Mutations in a minibinder against a Streptomyces SsgA family regulator

The starting design was a 72-residue minibinder set against an SsgA family sporulation and cell division regulator from Streptomyces. All structures and changes in binding described here were predicted by computation, not measured.

Target: MNTEARRPVRATFAMRLRLPQSSTYVLVTAFLHYSQQDPYAVRVTFLQSTEDDPVVWYIGRDLLRDGLIRPTGEGDVRISPDPGLPAILIRLKVDNDSATLTAQRRPVENFLQRTAETVPYGCESNTPGFVAQREAALTRLLAGN

Starting design: MSLSREEKRRLVRALLRQLERLAQGEPVNPPYFGAREGTPGAYVDVHAYLVKELAKENPELAKRYIEKLFEE

Folding the sequences together gives this model.
């Protein structure tokens, strides 16, 4: 059996960004990064153009997975399948505004499958990254008492 | 990035509610988090899953962790 891969899982693909009150879309490049060092989260970097600063979000891996199937999320990130297209909608809440990104379903599914081959769902707590975080948290708790 | 006092209280309250639901035998779904880097929400993922794992073994330790870690 393969040990957990040490290399991160990465994917890059375009998404369409729609701002509130706009009927048009802007193309955005999304860079997705996953590793066993942070096994519950996907790091997503959005870049609209080379002259803009990239914007980084963390999205729970479970949120992204379940959002492919049904509307999911209760906070600043909500993900749902598009009712009529092979796509998903990613709604990002920023202060009093929101932005909606549309991504093709299959590239997201492929990325998630590659993460599951590295760290199976339900096994995240066994990763070296999470074990180290748990030990550090316990040490901090005990040192304070 | 540090959390404000009010943000810490809100986070602690949310985590304690997850513990109460778990103790009542209710399903505790995966914590569905997501947030922009540098905001309070980006801090939640490890703590929420850590609390869930601690609660499986020792619910009182999970409660103390929540109260201690974000106290200030």
């Amino acid at each position: 059996m393969n040990t957990e891969a040490r290399r991160p899982v990465r994917a890059t693909f375009a998404m369409r960004l729609r701002l509130p009150q706009s009927s048009t879309y802007v193309l955005v490049t999304a860079f997705l990064h996953y590793s066993q060092q942070d096994p519950y989260a996907v790091r997503v970097t959005f870049l609209q153009s080379t002259e803009d600063d990239p914007v980084v979000w963390y999205i729970g891996r479970d949120l992204l997975r379940d959002g492919l199937i049904r509307p999911t999320g209760e906070g600043d990130v909500r993900i749902s399948p598009d009712p009529g297209l092979p796509a998903i909608l990613i709604r990002l809440k920023v202060d009093n505004d929101s932005a909606t990104l549309t991504a093709q379903r299959r590239p997201v599914e492929n990325f998630l499958q590659r993460t599951a081959e590295t760290v199976p769902y339900g096994c995240e707590s066994n990763t070296p990254g999470f074990v180290a975080q748990r030990e550090a948290a316990l040490t901090r708790l005990l040192a304070g008492n | 990035m540090s959390l404000s006092r009010e943000e810490k209280r809100r986070l602690v309250r949310a985590l304690l509610r997850q513990l109460e639901r778990l103790a009542q035998g209710e399903p505790v779904n995966p914590p569905y988090f997501g947030a922009r880097e540098g905001t309070p929400g980006a801090y939640v993922d490890v703590h929420a899953y850590l609390v869930k794992e601690l609660a499986k073994e020792n619910p009182e330790l999970a409660k103390r962790y929540i109260e201690k870690l974000f106290e200030e």

A short binder strand lay along a target strand, with F33, A35 and the adjoining E37 making backbone hydrogen bonds to target G60, Y58 and V56. Just before it, binder Y32 rested against target D62, L63, D66 and T72. The binder's second and third helices covered a target helix from F130 to L141. Each trial mutated the template, meaning the best binder so far.

Trial 1 was Y49H, in the second helix, where the tyrosine touched target Y40 and F130 and hydrogen-bonded to target D62. Against the template, predicted binding was equivalent. Histidine kept both aromatic neighbours but lost the hydrogen bond, which suggested that the bond contributed little. The template stayed as it was.

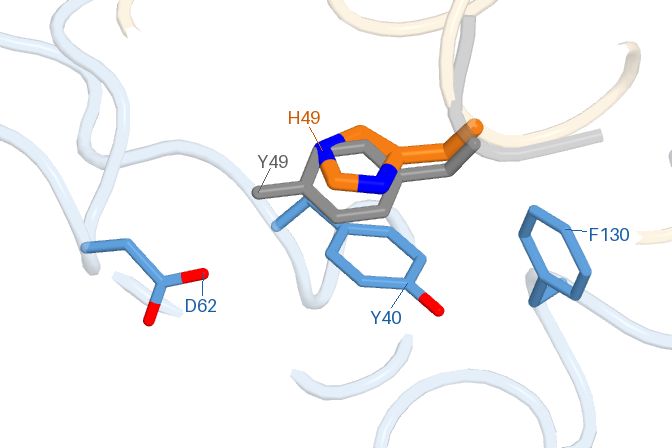
Y49H, with the old side chain in gray, the new one in orange, and target Y40, D62 and F130 in blue. The close-ups each come from a single predicted structure, whose polar contacts are dashed; some don't hold up in repeat predictions, and the text doesn't count them.

Trial 2 was L11V, at a first-helix position with no steady target contact. The mutation improved predicted binding and entered the template. Valine made no steady contact either. Elsewhere, binder D45 lost its proximity to the like-charged target D38, and binder P30 and V46 lost contacts. A shift in pose may have helped, but the contacts gave no clear explanation.

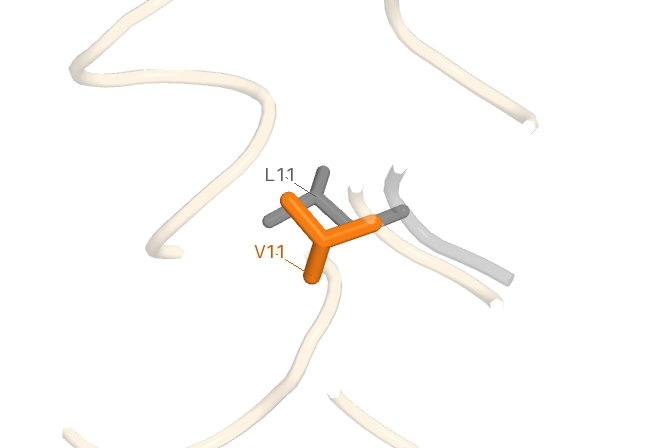
L11V, with the old binder laid onto the new pose and no target residue near enough to draw.

Trial 3 was G34Y/K68H. G34, in the strand, lay at the edge of contact with target Y58, I59, D76 and V77, while K68, in the third helix, grazed target R140, L141 and N145. This variant was predicted to bind far worse and could not be placed reliably. A bulky ring in place of glycine may have obstructed strand pairing, though neither mutation was tested alone.

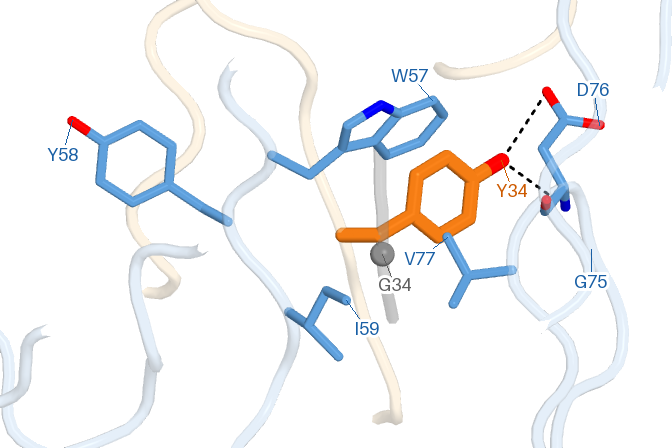
G34Y among target W57, Y58, I59, G75, D76 and V77.

Trial 4 was R36Y, replacing a strand arginine that lay against target V55 and W57. Compared with the template, modelled binding was far weaker. No dependable pose emerged, so the reason was uncertain. Arginine can lay its flexible chain and flat, charged tip across a tryptophan, a fit that tyrosine perhaps could not reproduce.

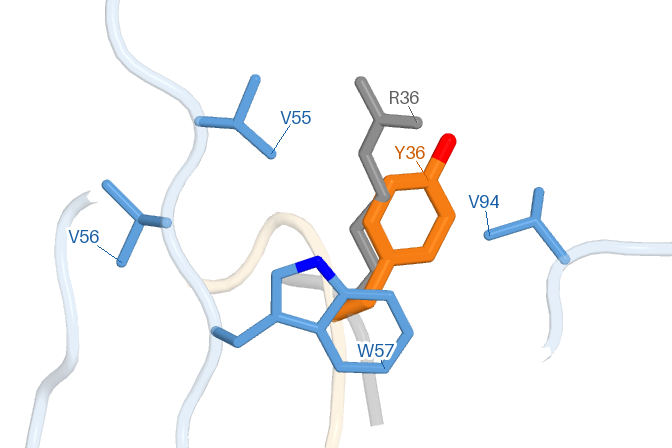
R36Y beside target V55, V56, W57 and V94.

Trial 5 was Y49V/Y65I. Y49 touched target Y40 and F130, and Y65, in the third helix, touched target A137. The pair impaired predicted binding. V49 kept only target Y40, whereas I65 reached target A137, L138 and L141. The added hydrophobic contact apparently did not make up for removing the rings, but the cost could not be assigned to either position.

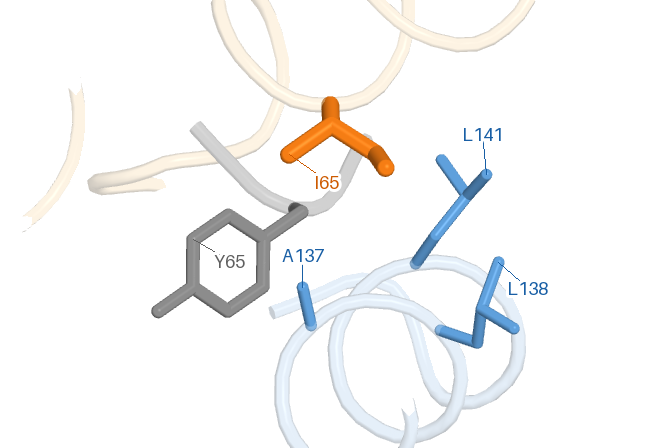
Y65I against target A137, L138 and L141.

Trial 6 was P31S/V46K. P31, in the loop before the strand, only brushed target D62, and V46, in the second helix, had no steady contact. The variant was predicted to bind better, and both mutations were carried forward. S31 settled against target D62, hydrogen-bonded to the backbone of target Y40, R61 and D62, and made a backbone-to-backbone bond with target L63. Binder N29 also gained a hydrogen bond to target D62. K46 found no steady partner, so the more adaptable serine seemed the likelier contributor, although this trial did not isolate it.

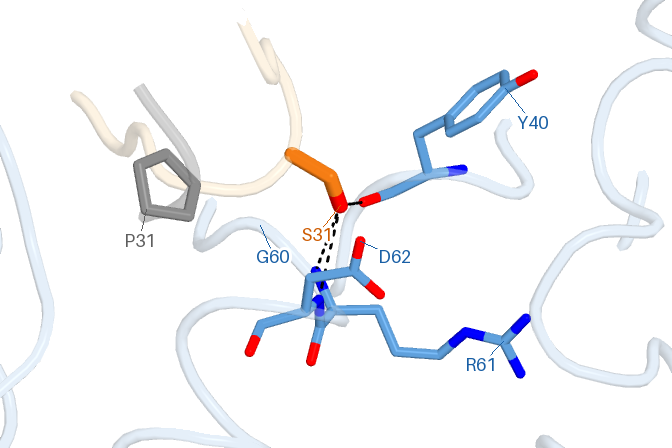
P31S near target Y40, G60, R61 and D62, with the old binder laid onto the new pose.

Trial 7 was E37L, just past the strand. The glutamate formed a salt bridge with target R43, and both touched and hydrogen-bonded to target V56 and Y58. Relative to the template, predicted binding was weaker. Leucine kept the packing and the backbone bond but lost the side chain's polar contacts, and binder L61 came away from target L138 and L141. Which of these changes mattered was unclear.

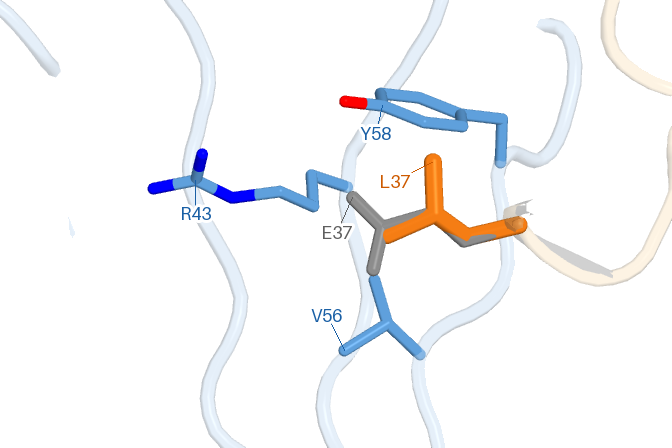
E37L beside target R43, V56 and Y58.

Trial 8 was D45M, at a second-helix aspartate with no steady target contact. The mutation strengthened computed binding and joined the template. Methionine reached target Y58 and I59, while binder Y32 gained contact with target E74 and binder R64 bonded to the backbone of target L141. A flexible, nonpolar chain probably suited this hydrophobic stretch of strand better than a short, charged one.

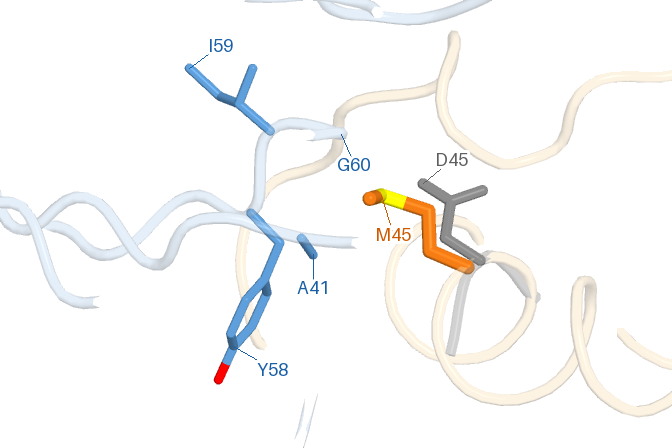
D45M beside target A41, Y58, I59 and G60.

Trial 9 was S31P/L50I. S31 touched target D62 and shared a backbone bond with target L63, and L50, in the second helix, lay on target F130 and R134. This variant was expected to bind worse. I50 kept those neighbours and added target Q133. P31 lost the backbone bond, and binder N29 and Y32 let go of target D62 and E74, respectively. Proline's rigid ring may have distorted the loop, though this trial alone could not separate the mutations.

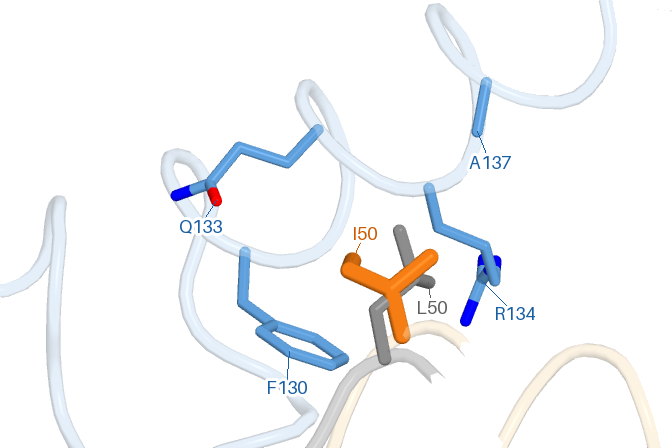
L50I against target F130, Q133, R134 and A137.

Trial 10 was F33Y, at a strand residue that touched target E74 and shared a backbone bond with target G60. Set against the template, it was equivalent in predicted binding and was not kept. Tyrosine preserved the bond without the side-chain contact, suggesting that the backbone mattered more here.

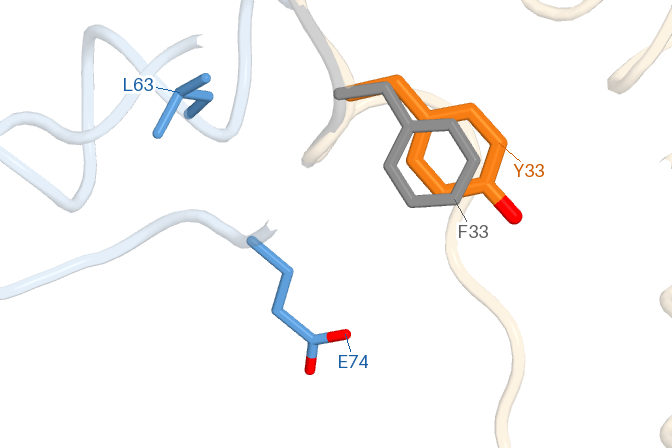
F33Y near target L63 and E74.

Trial 11 was F33A/E37V. F33 met target G60 and E74, and E37 met target R43, V56 and Y58. The pair left modelled binding about where it was, and the template stood. Both backbone bonds survived, and V37 lay against target V56, W57 and Y58. The ring and the salt bridge thus appeared dispensable in this combination, perhaps helped by valine's preference for an extended backbone.

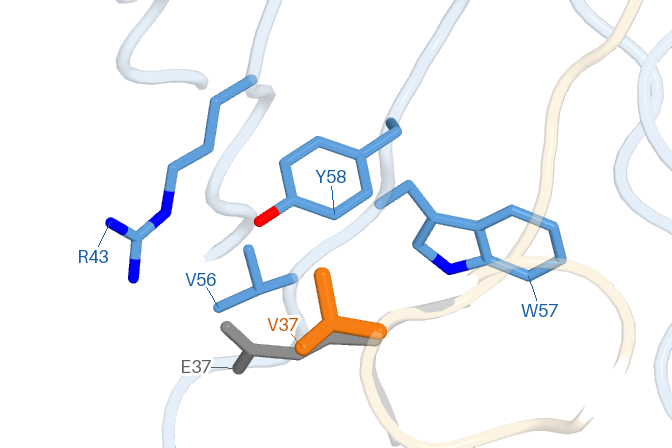
E37V beside target R43, V56, W57 and Y58.

Trial 12 was F33W/E57W. F33 contacted target G60 and E74, while E57, in the second helix, formed a salt bridge with target R134. The variant was predicted to bind about the same and was set aside. W33 kept the backbone bond to target G60, and binder W57 made no steady contact. Unless the two effects cancelled, neither ring size nor this salt bridge counted for much.

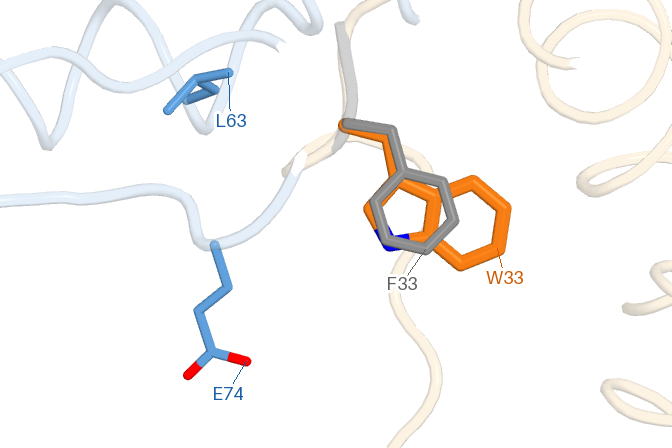
F33W near target L63 and E74.

Trial 13 was L50I alone, at the leucine resting on target F130 and R134. Against the template, computed binding was equivalent, and leucine stayed. Isoleucine held both contacts and added target Q133, so either hydrophobic shape seemed to fit. This pointed to S31P as the likely source of the loss in trial 9.

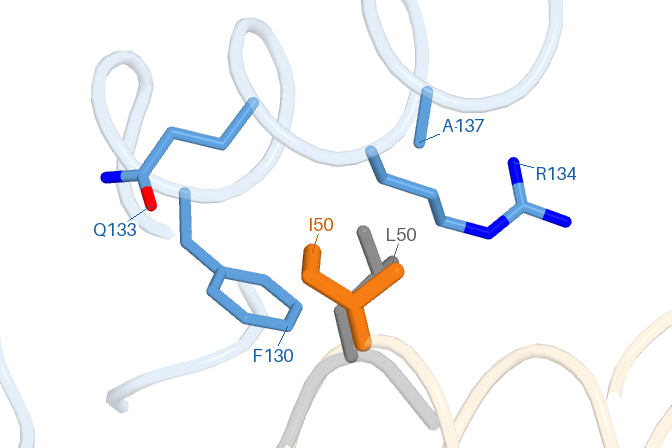
L50I beside target F130, Q133, R134 and A137.

Trial 14 was S31L, at the loop serine that touched target D62 and bonded to the backbone of target L63. The mutation impaired predicted binding. Leucine kept both interactions and reached target Y40, while binder N29 lost its hydrogen bond to target D62. A bulky, nonpolar group may have sat poorly among the polar backbone groups there.

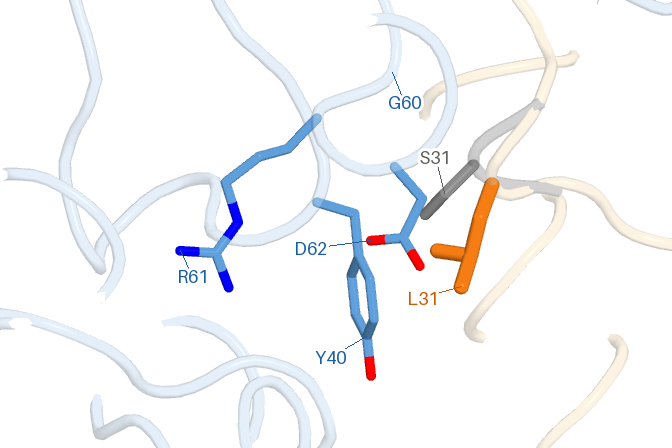
S31L among target Y40, G60, R61 and D62.

Trial 15 was S31E, replacing the same serine next to target D62 and L63. This variant was expected to bind about the same, so serine remained. Glutamate kept the backbone bond and was tolerated despite the like charge of target D62. Binder N29 again lost its hydrogen bond, which made that loss a poor explanation for the leucine result. Polarity at position 31 fitted the outcomes better.

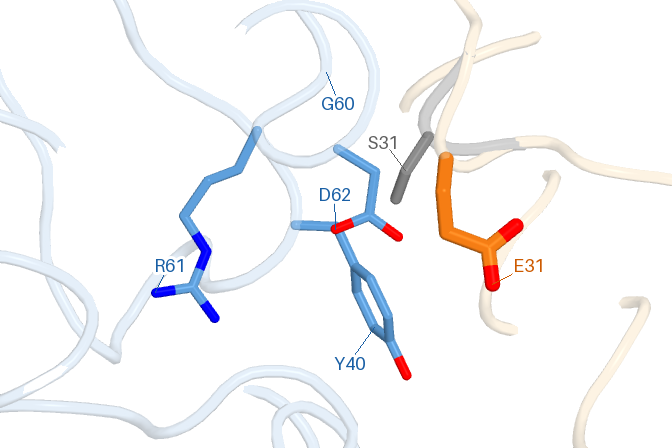
S31E among target Y40, G60, R61 and D62.

Trial 16 was Y49H/K68S. Y49 lay against target Y40 and F130, and K68 only skimmed target L141 and N145. Compared with the template, predicted binding was stronger, and both mutations were adopted. H49 kept only target Y40, S68 made a backbone hydrogen bond to target R140, and binder L54 and E57 lost their contacts with target L138 and R134. Y49H had been neutral alone, which hinted at K68S or the combination, but that comparison came from an earlier template.

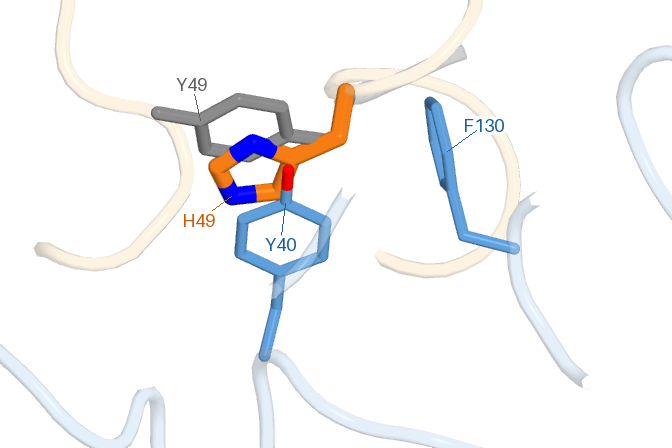
Y49H beside target Y40 and F130.

Trial 17 was M45F/L69Y. M45 rested on target Y58 and I59, and L69, in the third helix, grazed target R140. The pair weakened modelled binding. F45 kept methionine's partners and added target A41 and G60, while Y69 had no steady contact. The rigid ring at 45 may have crowded the target strand, but the contacts did not establish this, and L69Y could also have been responsible.

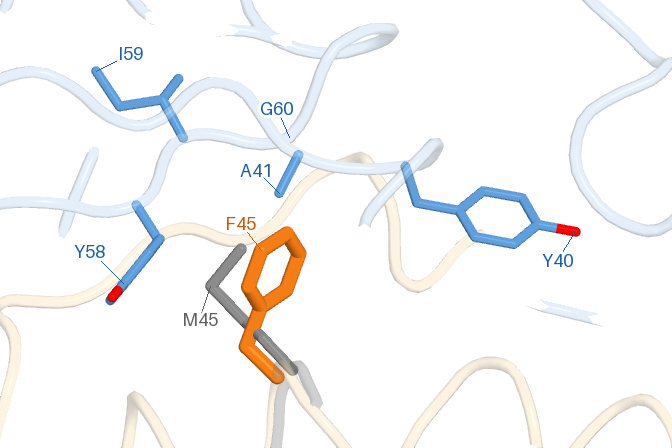
M45F among target Y40, A41, Y58, I59 and G60.

Trial 18 was E71D, in the binder's tail, where glutamate lightly touched target R140 and N145. The variant was predicted to bind about the same and was not retained. Aspartate still brushed target R140. Shortening a peripheral side chain while keeping its charge probably changed little.

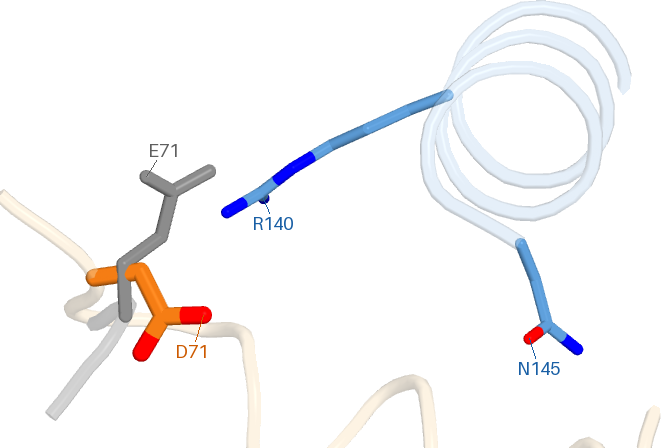
E71D near target R140 and N145.

Trial 19 was E37K, reversing the charge of the residue that paired with target R43 and lay on target V56 and Y58. Against the template, predicted binding was equivalent, and glutamate stayed. Lysine lost the salt bridge and the hydrogen bond to target Y58 but kept the packing and the backbone bond. Those polar contacts therefore seemed optional, and their loss alone could not explain E37L.

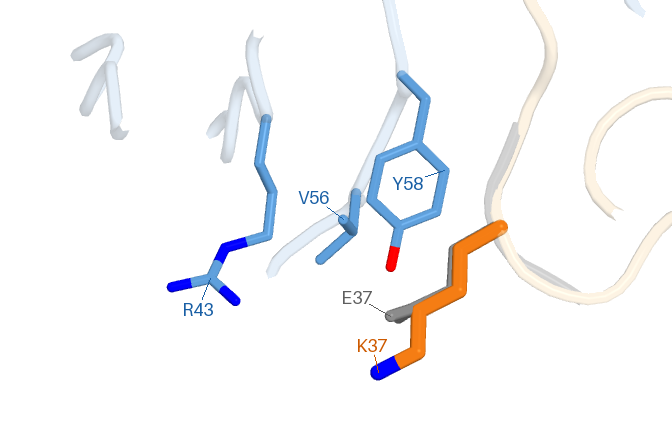
E37K beside target R43, V56 and Y58.

The best design overall was the template from trial 16, carrying L11V/P31S/D45M/V46K/Y49H/K68S. It had a confidently modelled interface and was predicted to bind far better than the start.

Final design: MSLSREEKRRVVRALLRQLERLAQGEPVNPSYFGAREGTPGAYVMKHAHLVKELAKENPELAKRYIESLFEE

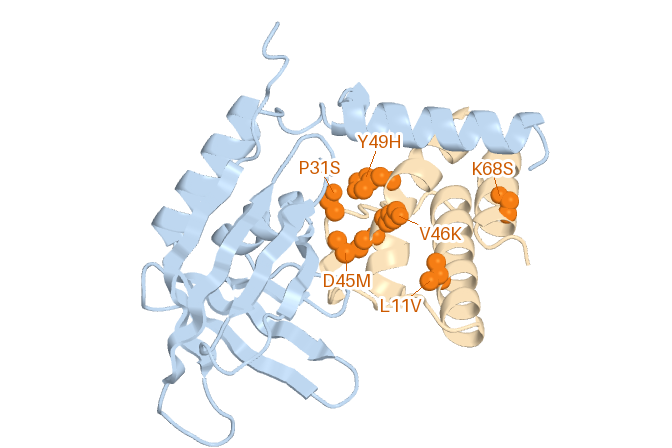
The whole final complex, with the target in pale blue, the binder in pale orange, and side chains that differ from the start as orange spheres.

Taken together, the predictions favored a binder whose positions 33, 35 and 37 paired through the backbone with target G60, Y58 and V56. Side chains at 33 and 37 had some freedom: small and aromatic residues were tolerated at 33, and glutamate, lysine or, alongside F33A, valine at 37. The results supported keeping binder R36 against target V55 and W57 and, less certainly, keeping glycine at 34. In the preceding loop they favored a polar residue at 31, serine or glutamate, with its backbone bonded to target L63. Binder Y32 sat against target D62, L63, D66, T72 and E74, though it was never varied.

On the helices, the predictions favored methionine at 45 against target Y58 and I59, histidine or tyrosine at 49 against target Y40, and leucine or isoleucine at 50 against target F130 and R134. Binder L61 and Y65 covered target L141 and A137. Valine at 11 was favored without steady target contact, while K46 and S68 were supported only as members of pairs. The predictions argued against tyrosine at 36, proline or leucine at 31, leucine at 37, and the pairs G34Y/K68H, Y49V/Y65I and M45F/L69Y. They gave little reason to insist on salt bridges to target R43 or R134, or to add hydrophobic bulk merely because it touched more of the target.